# Antibody variants against F420-non-reducing hydrogenase subunit D

The target is F420-non-reducing hydrogenase iron-sulfur subunit D from Archaeoglobus profundus.

Target sequence (residues unprefixed): MSEEWEPNIVCIACNWCTYQAADMAGSLRYSYPPTVKVVRVPCSGRVEPEFIVEALTNGADGVIVGGCHLGDCHYKEGNYKALRRFKLLHKLLTELGIEPERVRLEWISGSEGLKFAEVMTEFDATIRKLGPFKFER

Starting Fv (heavy chain H:, light chain L:, each numbered sequentially): VH: QVQLVQSGAEVKKPGASVKVSCKASGYTFTRSFIHWVRQAPGQGLEWMGRISPRRGRAKYAPRLQDRVTMTRDTSTSTVYMELSSLRSEDTAVYYCARFEYIDDEQTYWGQGTTVTVSS VL: DVVMTQSPLSLPVTLGQPASISCKSSQSLVMPFGILYLNWFQQRPGQSPRRLIYEGSNRDSGVPDRFSGSGSGTDFTLKISRVEAEDVGVYYCMQNHVLPYTFGQGTRLEIK

A model of the two together, with the target as the first chain:
């Protein structure tokens, strides 16, 4: 591990909720780490496990998926699908020997800009404890 | 049947090291993390760390990370926990365990290995 | 580190009566859908621990239905609806949200 390393964190944010919470955090000046890169998706239930593994193998050190609270989801079933895929992914990560803490699922509504900032700060700290992701053959 | 069988009891002097083994059987050794948990006499449980048998990588509790080393041997399906610079406070029963982060599988624990550190 | 605080530490109970053990965490353990990064373990005298409850409320395989877990983001409860003699032992909550994983101090359940 290099002492000069900074984490590369990808936040995959549901358009209807978590992405809007990210906008709110910026507008209300709630600070979160610049190491977090927010990527918008239509629905957290469309985030396939292979997208997450692909992010990790292409330079991400951590991935966090943000979805809506139960009952608030624009697509109704997206958060249930996200949970099922999250559990499958963690079984896959365990079999690959990858730290399961590198992948996190959160419910963050569009009004929760402070929660967004706090969760991203906590996740950045978690990834710093784990160090750079290395998937060596 | 899943089994985790640990090495026998140890008596050590302060400043020495101890290495406890945990042999796994009844499942695919490389599929699951193995955790180490210790319990001082009359005290609660303390998580020491975990190791991925597939990659041989371990993560340690910060309190112990400068003294603990976890390794594995995939050819014998065995994990090892080594604790150095032993102190009397390290007197405990040491358990290896298979349990998962988010999982609906059963947990499995070794029988425990008593390590006594006395002058 | 996440601090897990159990109460009571000693719990004498009459056979057939209910028992309740509280666990509080120093930070939220919430996973979506009310699923919690919270486990309950039982350690019978002279034995290794075994898991009773995972994800806050799910019983492990072979655990009697008299055991139930519940809770919120920081406050958790293990309940035994009717204590039996085989339930004597020490009960631990454990969080698996962030490293290092941490246990509560334990609650010793005894038959009075």
């Amino acid at each position: 591990m290099s002492e000069e390393w900074e984490p590369n964190i990808v936040c995959i944010a549901c358009n209807w909720c978590t992405y809007q919470a990210a906008d709110m955090a910026g507008s209300l000046r709630y600070s979160y780490p610049p190491t977090v890169k927010v990527v918008r998706v239509p629905c957290s239930g469309r985030v396939e496990p292979e997208f997450i593994v692909e992010a990790l193998t292409n330079g991400a050190d951590g991935v966090i998926v943000g979805g809506c609270h139960l009952g608030d989801c624009h697509y109704k079933e997206g958060n249930y699908k996200a949970l099922r895929r999250f559990k499958l992914l963690h079984k896959l990560l365990t079999e690959l020997g990858i730290e399961p803490e590198r992948v996190r699922l959160e419910w963050i509504s569009g009004s929760e800009g402070l929660k967004f900032a706090e969760v991203m700060t906590e996740f950045d700290a978690t990834i710093r404890k784990l160090g750079p992701f290395k998937f060596e053959r | 049947q899943v089994q985790l069988v640990q090495s026998g009891a140890e008596v050590k002097k302060p400043g020495a090291s101890v290495k406890v083994s945990c042999k796994a059987s009844g499942y695919t050794f490389t599929r699951s993390f193995i955790h180490w948990v210790r319990q001082a006499p009359g005290q609660g449980l303390e998580w020491m760390g975990r190791i991925s048998p597939r990659r041989g990588r371990a993560k340690y509790a910060p309190r112990l990370q400068d003294r603990v080393t976890m390794t594995r041997d995939t050819s014998t399906s065995t994990v090892y926990m080594e604790l150095s610079s032993l102190r009397s406070e390290d007197t405990a029963v040491y358990y290896c365990a298979r349990f998962e982060y988010i999982d609906d599988e059963q947990t499995y624990w070794g029988q425990g290995t008593t390590v006594t550190v006395s002058s | 580190d996440v601090v897990m605080t159990q109460s009571p530490l000693s719990l004498p109970v009459t056979l057939g009566q209910p028992a309740s053990i509280s666990c509080k965490s120093s930070q939220s353990l919430v996973m979506p859908f009310g699923i919690l990064y919270l486990n309950w373990f039982q350690q019978r005298p002279g034995q290794s621990p075994r898991r009773l409850i995972y994800e806050g409320s799910n019983r492990d395989s072979g655990v009697p239905d008299r055991f139930s877990g519940s809770g919120s983001g920081t406050d958790f409860t293990l309940k035994i609806s009717r204590v039996e003699a085989e339930d004597v032992g020490v009960y631990y909550c454990m969080q698996n949200h962030v490293l290092p994983y941490t246990f509560g101090q334990g609650t010793r359940l005894e038959i009075k």

Every structure and binding outcome described here is predicted by computation, not measured.

## 1. L:V98D

In CDR-L3, L:V98 has no lasting contact with the target. With aspartate in its place, predicted binding is stronger. L:D98 forms a salt bridge with K129, so the gain probably comes from giving that helix lysine a partner of opposite charge. This variant becomes the parent sequence.

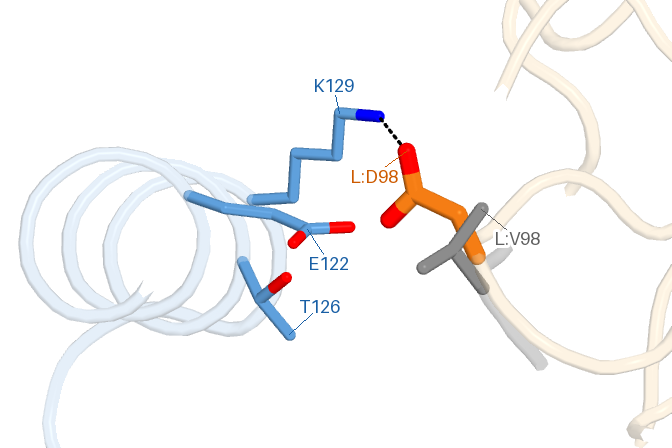
L:V98D, with the old side chain in gray, the new one in orange and target residues E122, T126 and K129 in blue. Each close-up shows one of several predicted models, with close polar atoms joined by dashes; only those that persist from model to model count as bonds in the text.

## 2. H:R31K/H:R55L/L:P32S/L:H97Y

H:R31 makes a salt bridge with E95, while H:R55 lies against G97 and hydrogen-bonds to the backbone of L96 and K134. L:P32 rests on the L105–W107 strand, and L:H97 hydrogen-bonds to E122. Together the mutations give stronger predicted binding, and all four enter the parent sequence.

H:K31 and H:L55 still touch E95 and G97, respectively, but lose the polar interactions. L:Y97 keeps the bond to E122 and adds packing, and L:S32 makes a backbone-to-backbone hydrogen bond with L105. Serine has the backbone NH that proline lacks, which may help it engage the strand, although no single mutation can be credited.

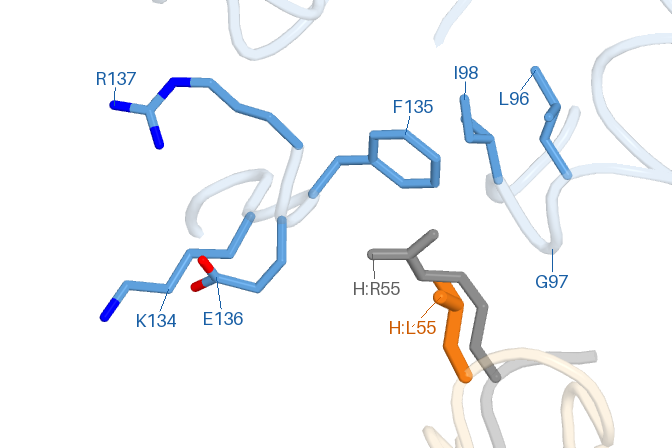
H:R55L beside target residues L96–I98 and K134–R137.

## 3. H:F33N

The ring of H:F33, in CDR-H1, lies against T94, G97 and P100. Replacing it with asparagine leaves predicted binding about the same, and the parent sequence stands. H:N33 only grazes T94 and P100. A new contact between H:R54 and G97 may partly compensate.

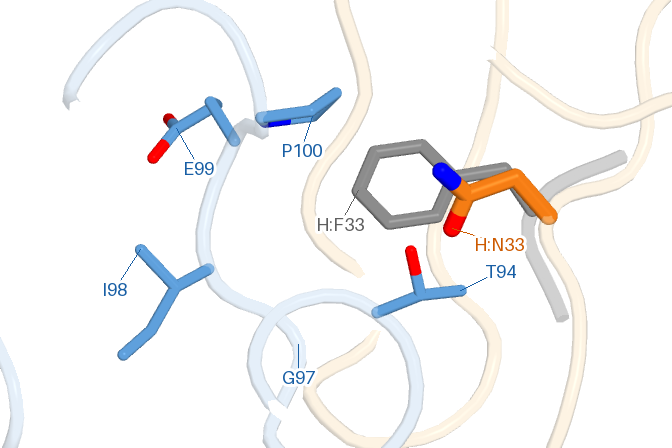
H:F33N with target residues T94 and G97–P100.

## 4. L:M31W

L:M31, in CDR-L1, rests against R104. Predicted binding is weaker with tryptophan, so methionine stays. The indole reaches E101 and F123 as well as R104, but elsewhere H:R57 loses its salt bridge to E99 and H:I102 leaves K87. The bulky ring may shift the antibody at a cost that its added contacts cannot repay.

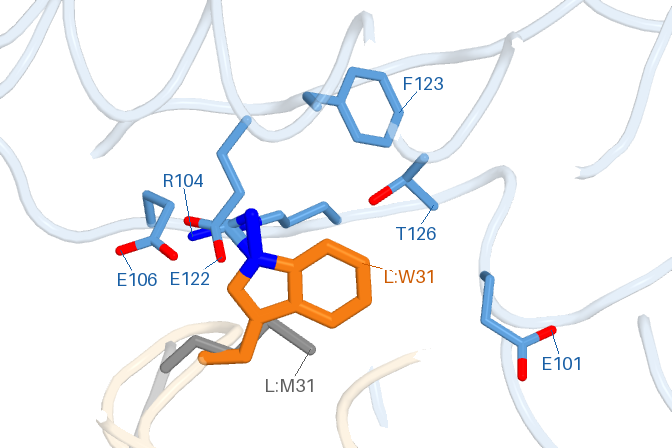
L:M31W among target residues including E101, R104 and F123.

## 5. L:F33D

L:F33, also in CDR-L1, sits among N79, A82, L83, L105 and W107. The aspartate variant shows weaker predicted binding and is dropped. L:D33 touches F86 and L105 and bonds to the L105 backbone, but loses the ring's other contacts. A charged carboxylate is probably costly to strip of water on this largely nonpolar patch.

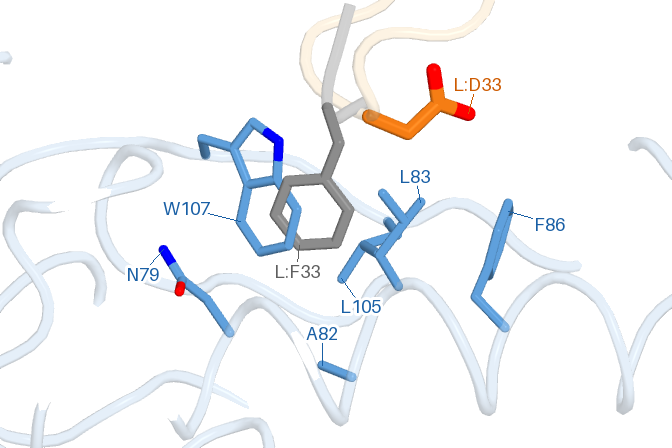
L:F33D with target residues N79, A82, L83, F86, L105 and W107.

## 6. H:F33W/H:L55I/L:F33D/L:Y101W

In the parent sequence, H:F33 covers T94, G97 and P100, H:L55 touches G97, L:F33 occupies the nonpolar patch, and L:Y101 hydrogen-bonds to E101. Predicted binding comes out weaker, and none of the mutations is kept.

H:W33 gains a hydrogen bond to T94, and H:I55 still meets G97. L:D33 gives up N79, A82 and L83, while L:W101 loses the bond to E101. L:F33D, unfavorable alone, is a likely contributor, but the effects of the others cannot be separated.

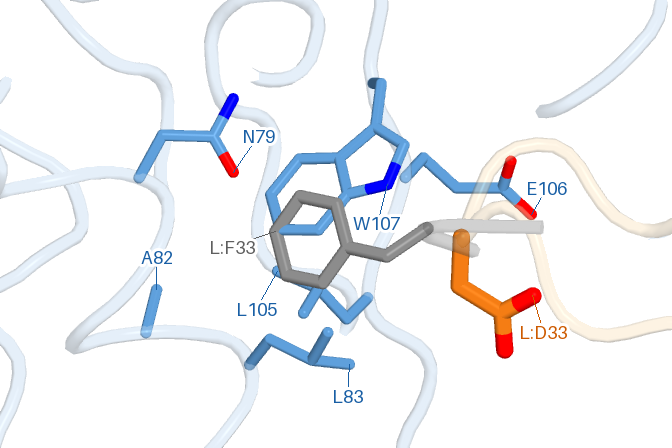
L:F33D with target residues N79, A82, L83 and L105–W107.

## 7. L:M31R/L:F33Y/L:G56A/L:D98V

L:M31 contacts R104, L:F33 fills the nonpolar patch, L:G56 has no stable target partner, and L:D98 pairs with K129. This combination weakens predicted binding, leaving the parent sequence in place.

L:R31 brings positive charge close to R104, L:Y33 lies against L83, F86, L105 and W107, and L:A56 gains no contact. L:V98 forfeits the K129 salt bridge. That reversal of variant 1 plausibly explains part of the loss.

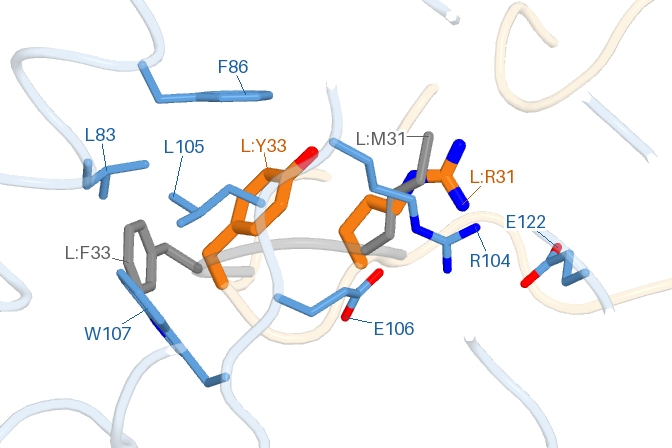
L:F33Y and L:M31R with target residues L83, F86, R104–W107 and E122.

## 8. H:K59E

H:K59, in CDR-H2, hydrogen-bonds to the backbone of K129. Glutamate makes predicted binding stronger and joins the parent sequence. H:E59 lies against L130 and E99, although E99 is also negative. These contacts do not readily explain the gain.

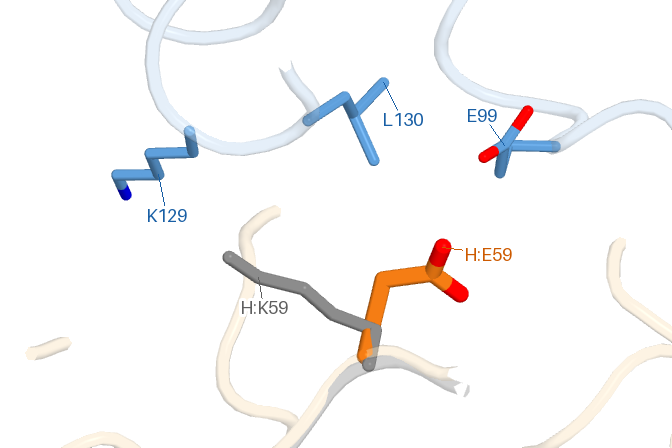
H:K59E beside target residues E99, K129 and L130.

## 9. L:M31R

The methionine lying against R104 now changes to arginine alone. Predicted binding is essentially unchanged, and the parent sequence keeps L:M31. L:R31 still contacts R104 despite their like charges, and H:R72 gains a salt bridge to E136 as H:E105 loses one to K91. A flexible side chain may fit here more easily than the rigid tryptophan of variant 4.

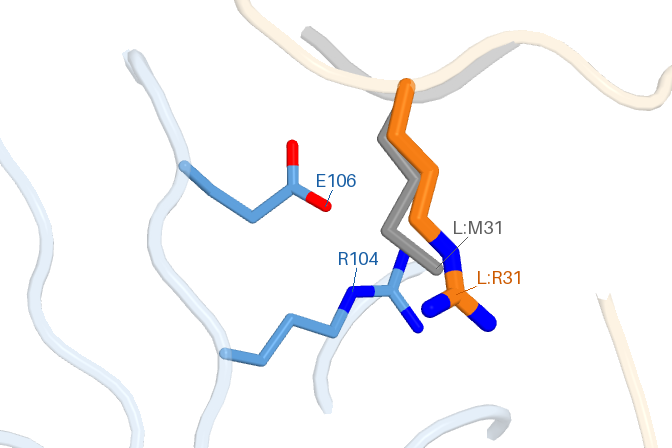
L:M31R next to target residues R104 and E106.

## 10. H:K31R/L:S32P/L:F33N/L:D98V

H:K31 touches E95, and in the current parent sequence L:S32 hydrogen-bonds to E106, K115 and the W107 backbone. L:F33 contacts A82, L83, L105 and W107, and L:D98 pairs with K129. Predicted binding is far weaker, and the variant is discarded.

H:R31 regains its salt bridge to E95, but L:P32 loses all of the serine's hydrogen bonds. L:N33 exchanges nonpolar packing for bonds to the strand, and L:V98 touches K129 without a complementary charge. The light-chain losses probably add up, in unknown proportions.

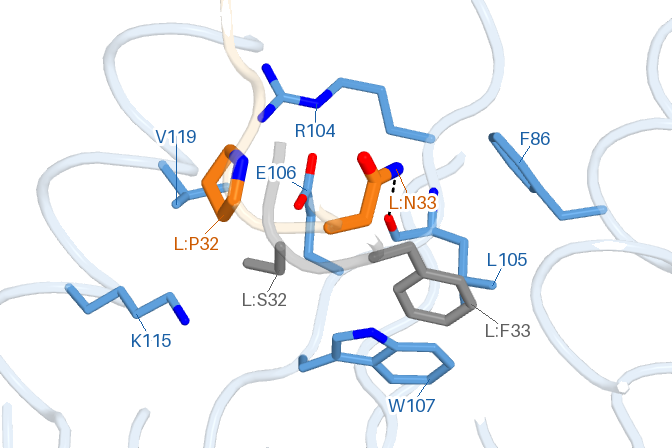
L:F33N and L:S32P with target residues including R104–W107 and K115.

## 11. H:L55Y/H:E59Y/H:E100N/L:M31Q

H:L55 meets G97, H:E59 contacts E99 and L130, H:E100 just brushes T94, and L:M31 rests on R104. The four mutations leave predicted binding at a similar level and are not carried forward.

H:Y55 spreads over L96, G97 and F135–R137, H:Y59 meets K129, H:N100 remains marginal, and L:Q31 hydrogen-bonds to R104. Meanwhile H:Y101 loses its contacts with H90, P100 and E101, so gains and losses may cancel.

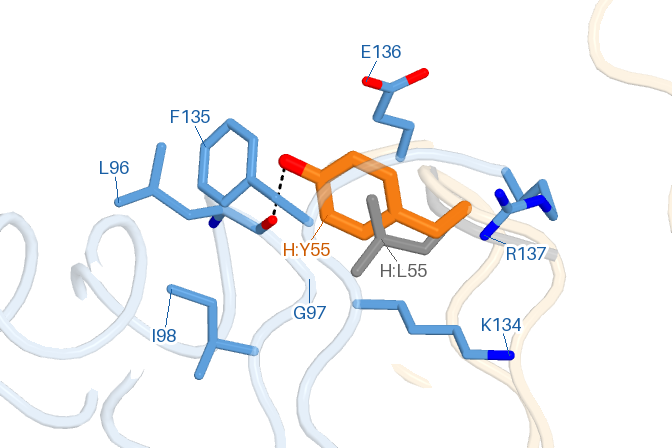
H:L55Y with target residues L96–I98 and K134–R137.

## 12. H:E59Y

Here tyrosine replaces H:E59, the neighbor of E99 and L130, with no other mutation. There is no clear change in predicted binding, so glutamate remains. H:Y59 lies against K129 instead. Since a neutral ring does about as well as an acid, variant 8 may owe more to removing lysine than to adding negative charge.

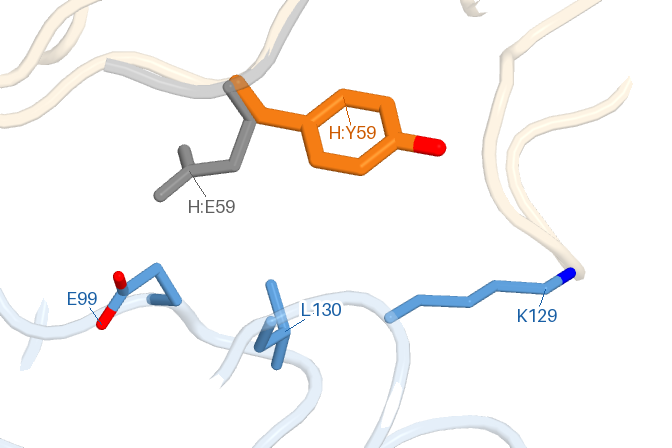
H:E59Y beside target residues E99, K129 and L130.

## 13. H:F33Q

H:F33 now covers T94, G97, I98 and P100. With glutamine, predicted binding becomes much weaker, and phenylalanine is retained. The complex cannot be modelled with confidence, so there are no new contacts to interpret. Loss of the ring is not a sufficient explanation, because asparagine is tolerated in variant 3. Glutamine's extra length or the changed parent sequence might matter.

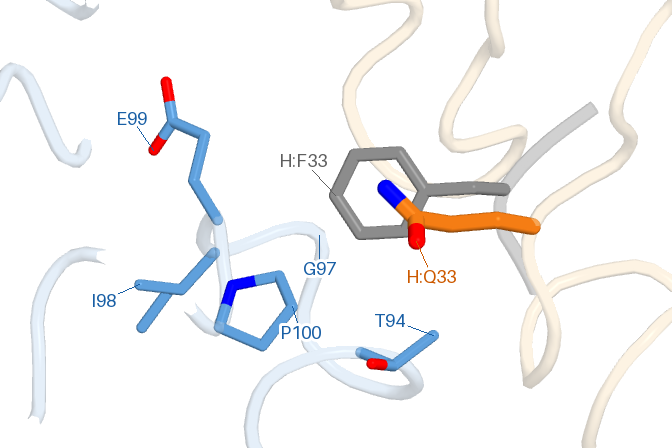
H:F33Q with target residues T94 and G97–P100.

## 14. L:F33N

L:F33 contacts A82, L83, L105 and W107. Predicted binding holds roughly steady with asparagine, and the parent sequence is unchanged. L:N33 leaves A82 and L83 but stays against L105 and W107, hydrogen-bonding to both. The contrast with the similarly sized aspartate suggests that charge hurts more than losing the ring, though the two variants have different parent sequences.

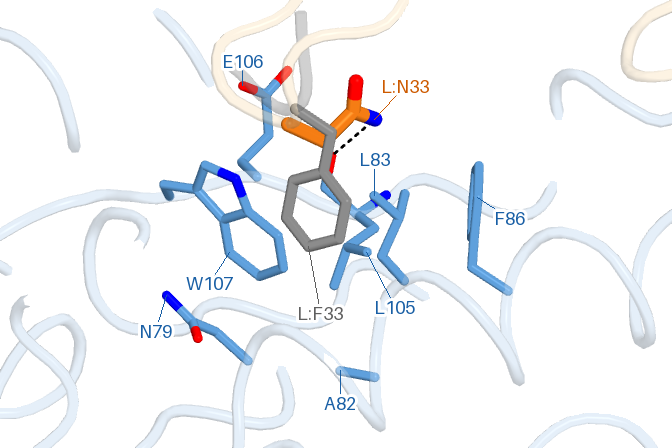
L:F33N with target residues including A82, L83, L105 and W107.

## The best design and what the target favors

Variant 8 is the best overall, with far stronger predicted binding than the start. It carries H:R31K/H:R55L/H:K59E/L:P32S/L:H97Y/L:V98D.

Final sequence: VH: QVQLVQSGAEVKKPGASVKVSCKASGYTFTKSFIHWVRQAPGQGLEWMGRISPRLGRAEYAPRLQDRVTMTRDTSTSTVYMELSSLRSEDTAVYYCARFEYIDDEQTYWGQGTTVTVSS VL: DVVMTQSPLSLPVTLGQPASISCKSSQSLVMSFGILYLNWFQQRPGQSPRRLIYEGSNRDSGVPDRFSGSGSGTDFTLKISRVEAEDVGVYYCMQNYDLPYTFGQGTRLEIK

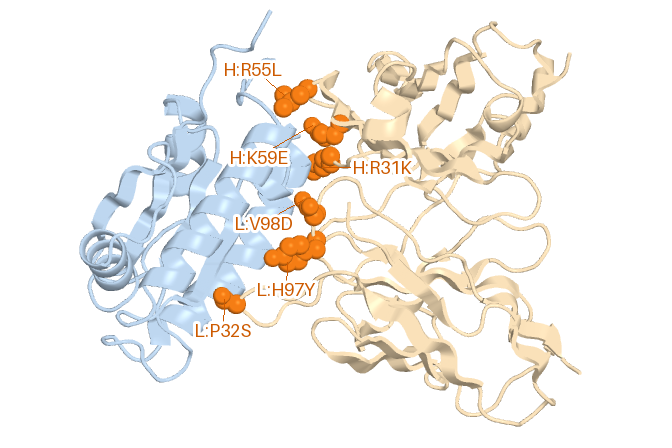
The final complex, with the target in pale blue, the binder in pale orange and side chains that differ from the start as orange spheres.

The predictions favor nonpolar packing combined with matched charges. H:F33 and H:Y101 lie around P100, while H:I102, L:F33 and L:I35 cover the A82–K87 stretch of helix. Salt bridges join H:R50 to E101, H:R57 to E99, H:E105 to K91, L:E55 to K87 and L:D98 to K129. Of these, only the acid at L:98 is supported by a single mutation.

Hydrogen-bonding side chains appear to suit the rest of the light-chain surface: L:S32 along the strand, L:Y97 at E122 and L:Y101 at E101, though the evidence comes from combined mutations. At H:59, glutamate is favored over lysine, and tyrosine does about as well. L:31 accepts flexible methionine or arginine, and L:33 accepts phenylalanine or neutral asparagine.

The predictions argue against aspartate at L:33, tryptophan at L:31 and especially glutamine at H:33. They also disfavor giving up the L:S32 hydrogen bonds, the L:F33 ring and the L:D98 salt bridge together.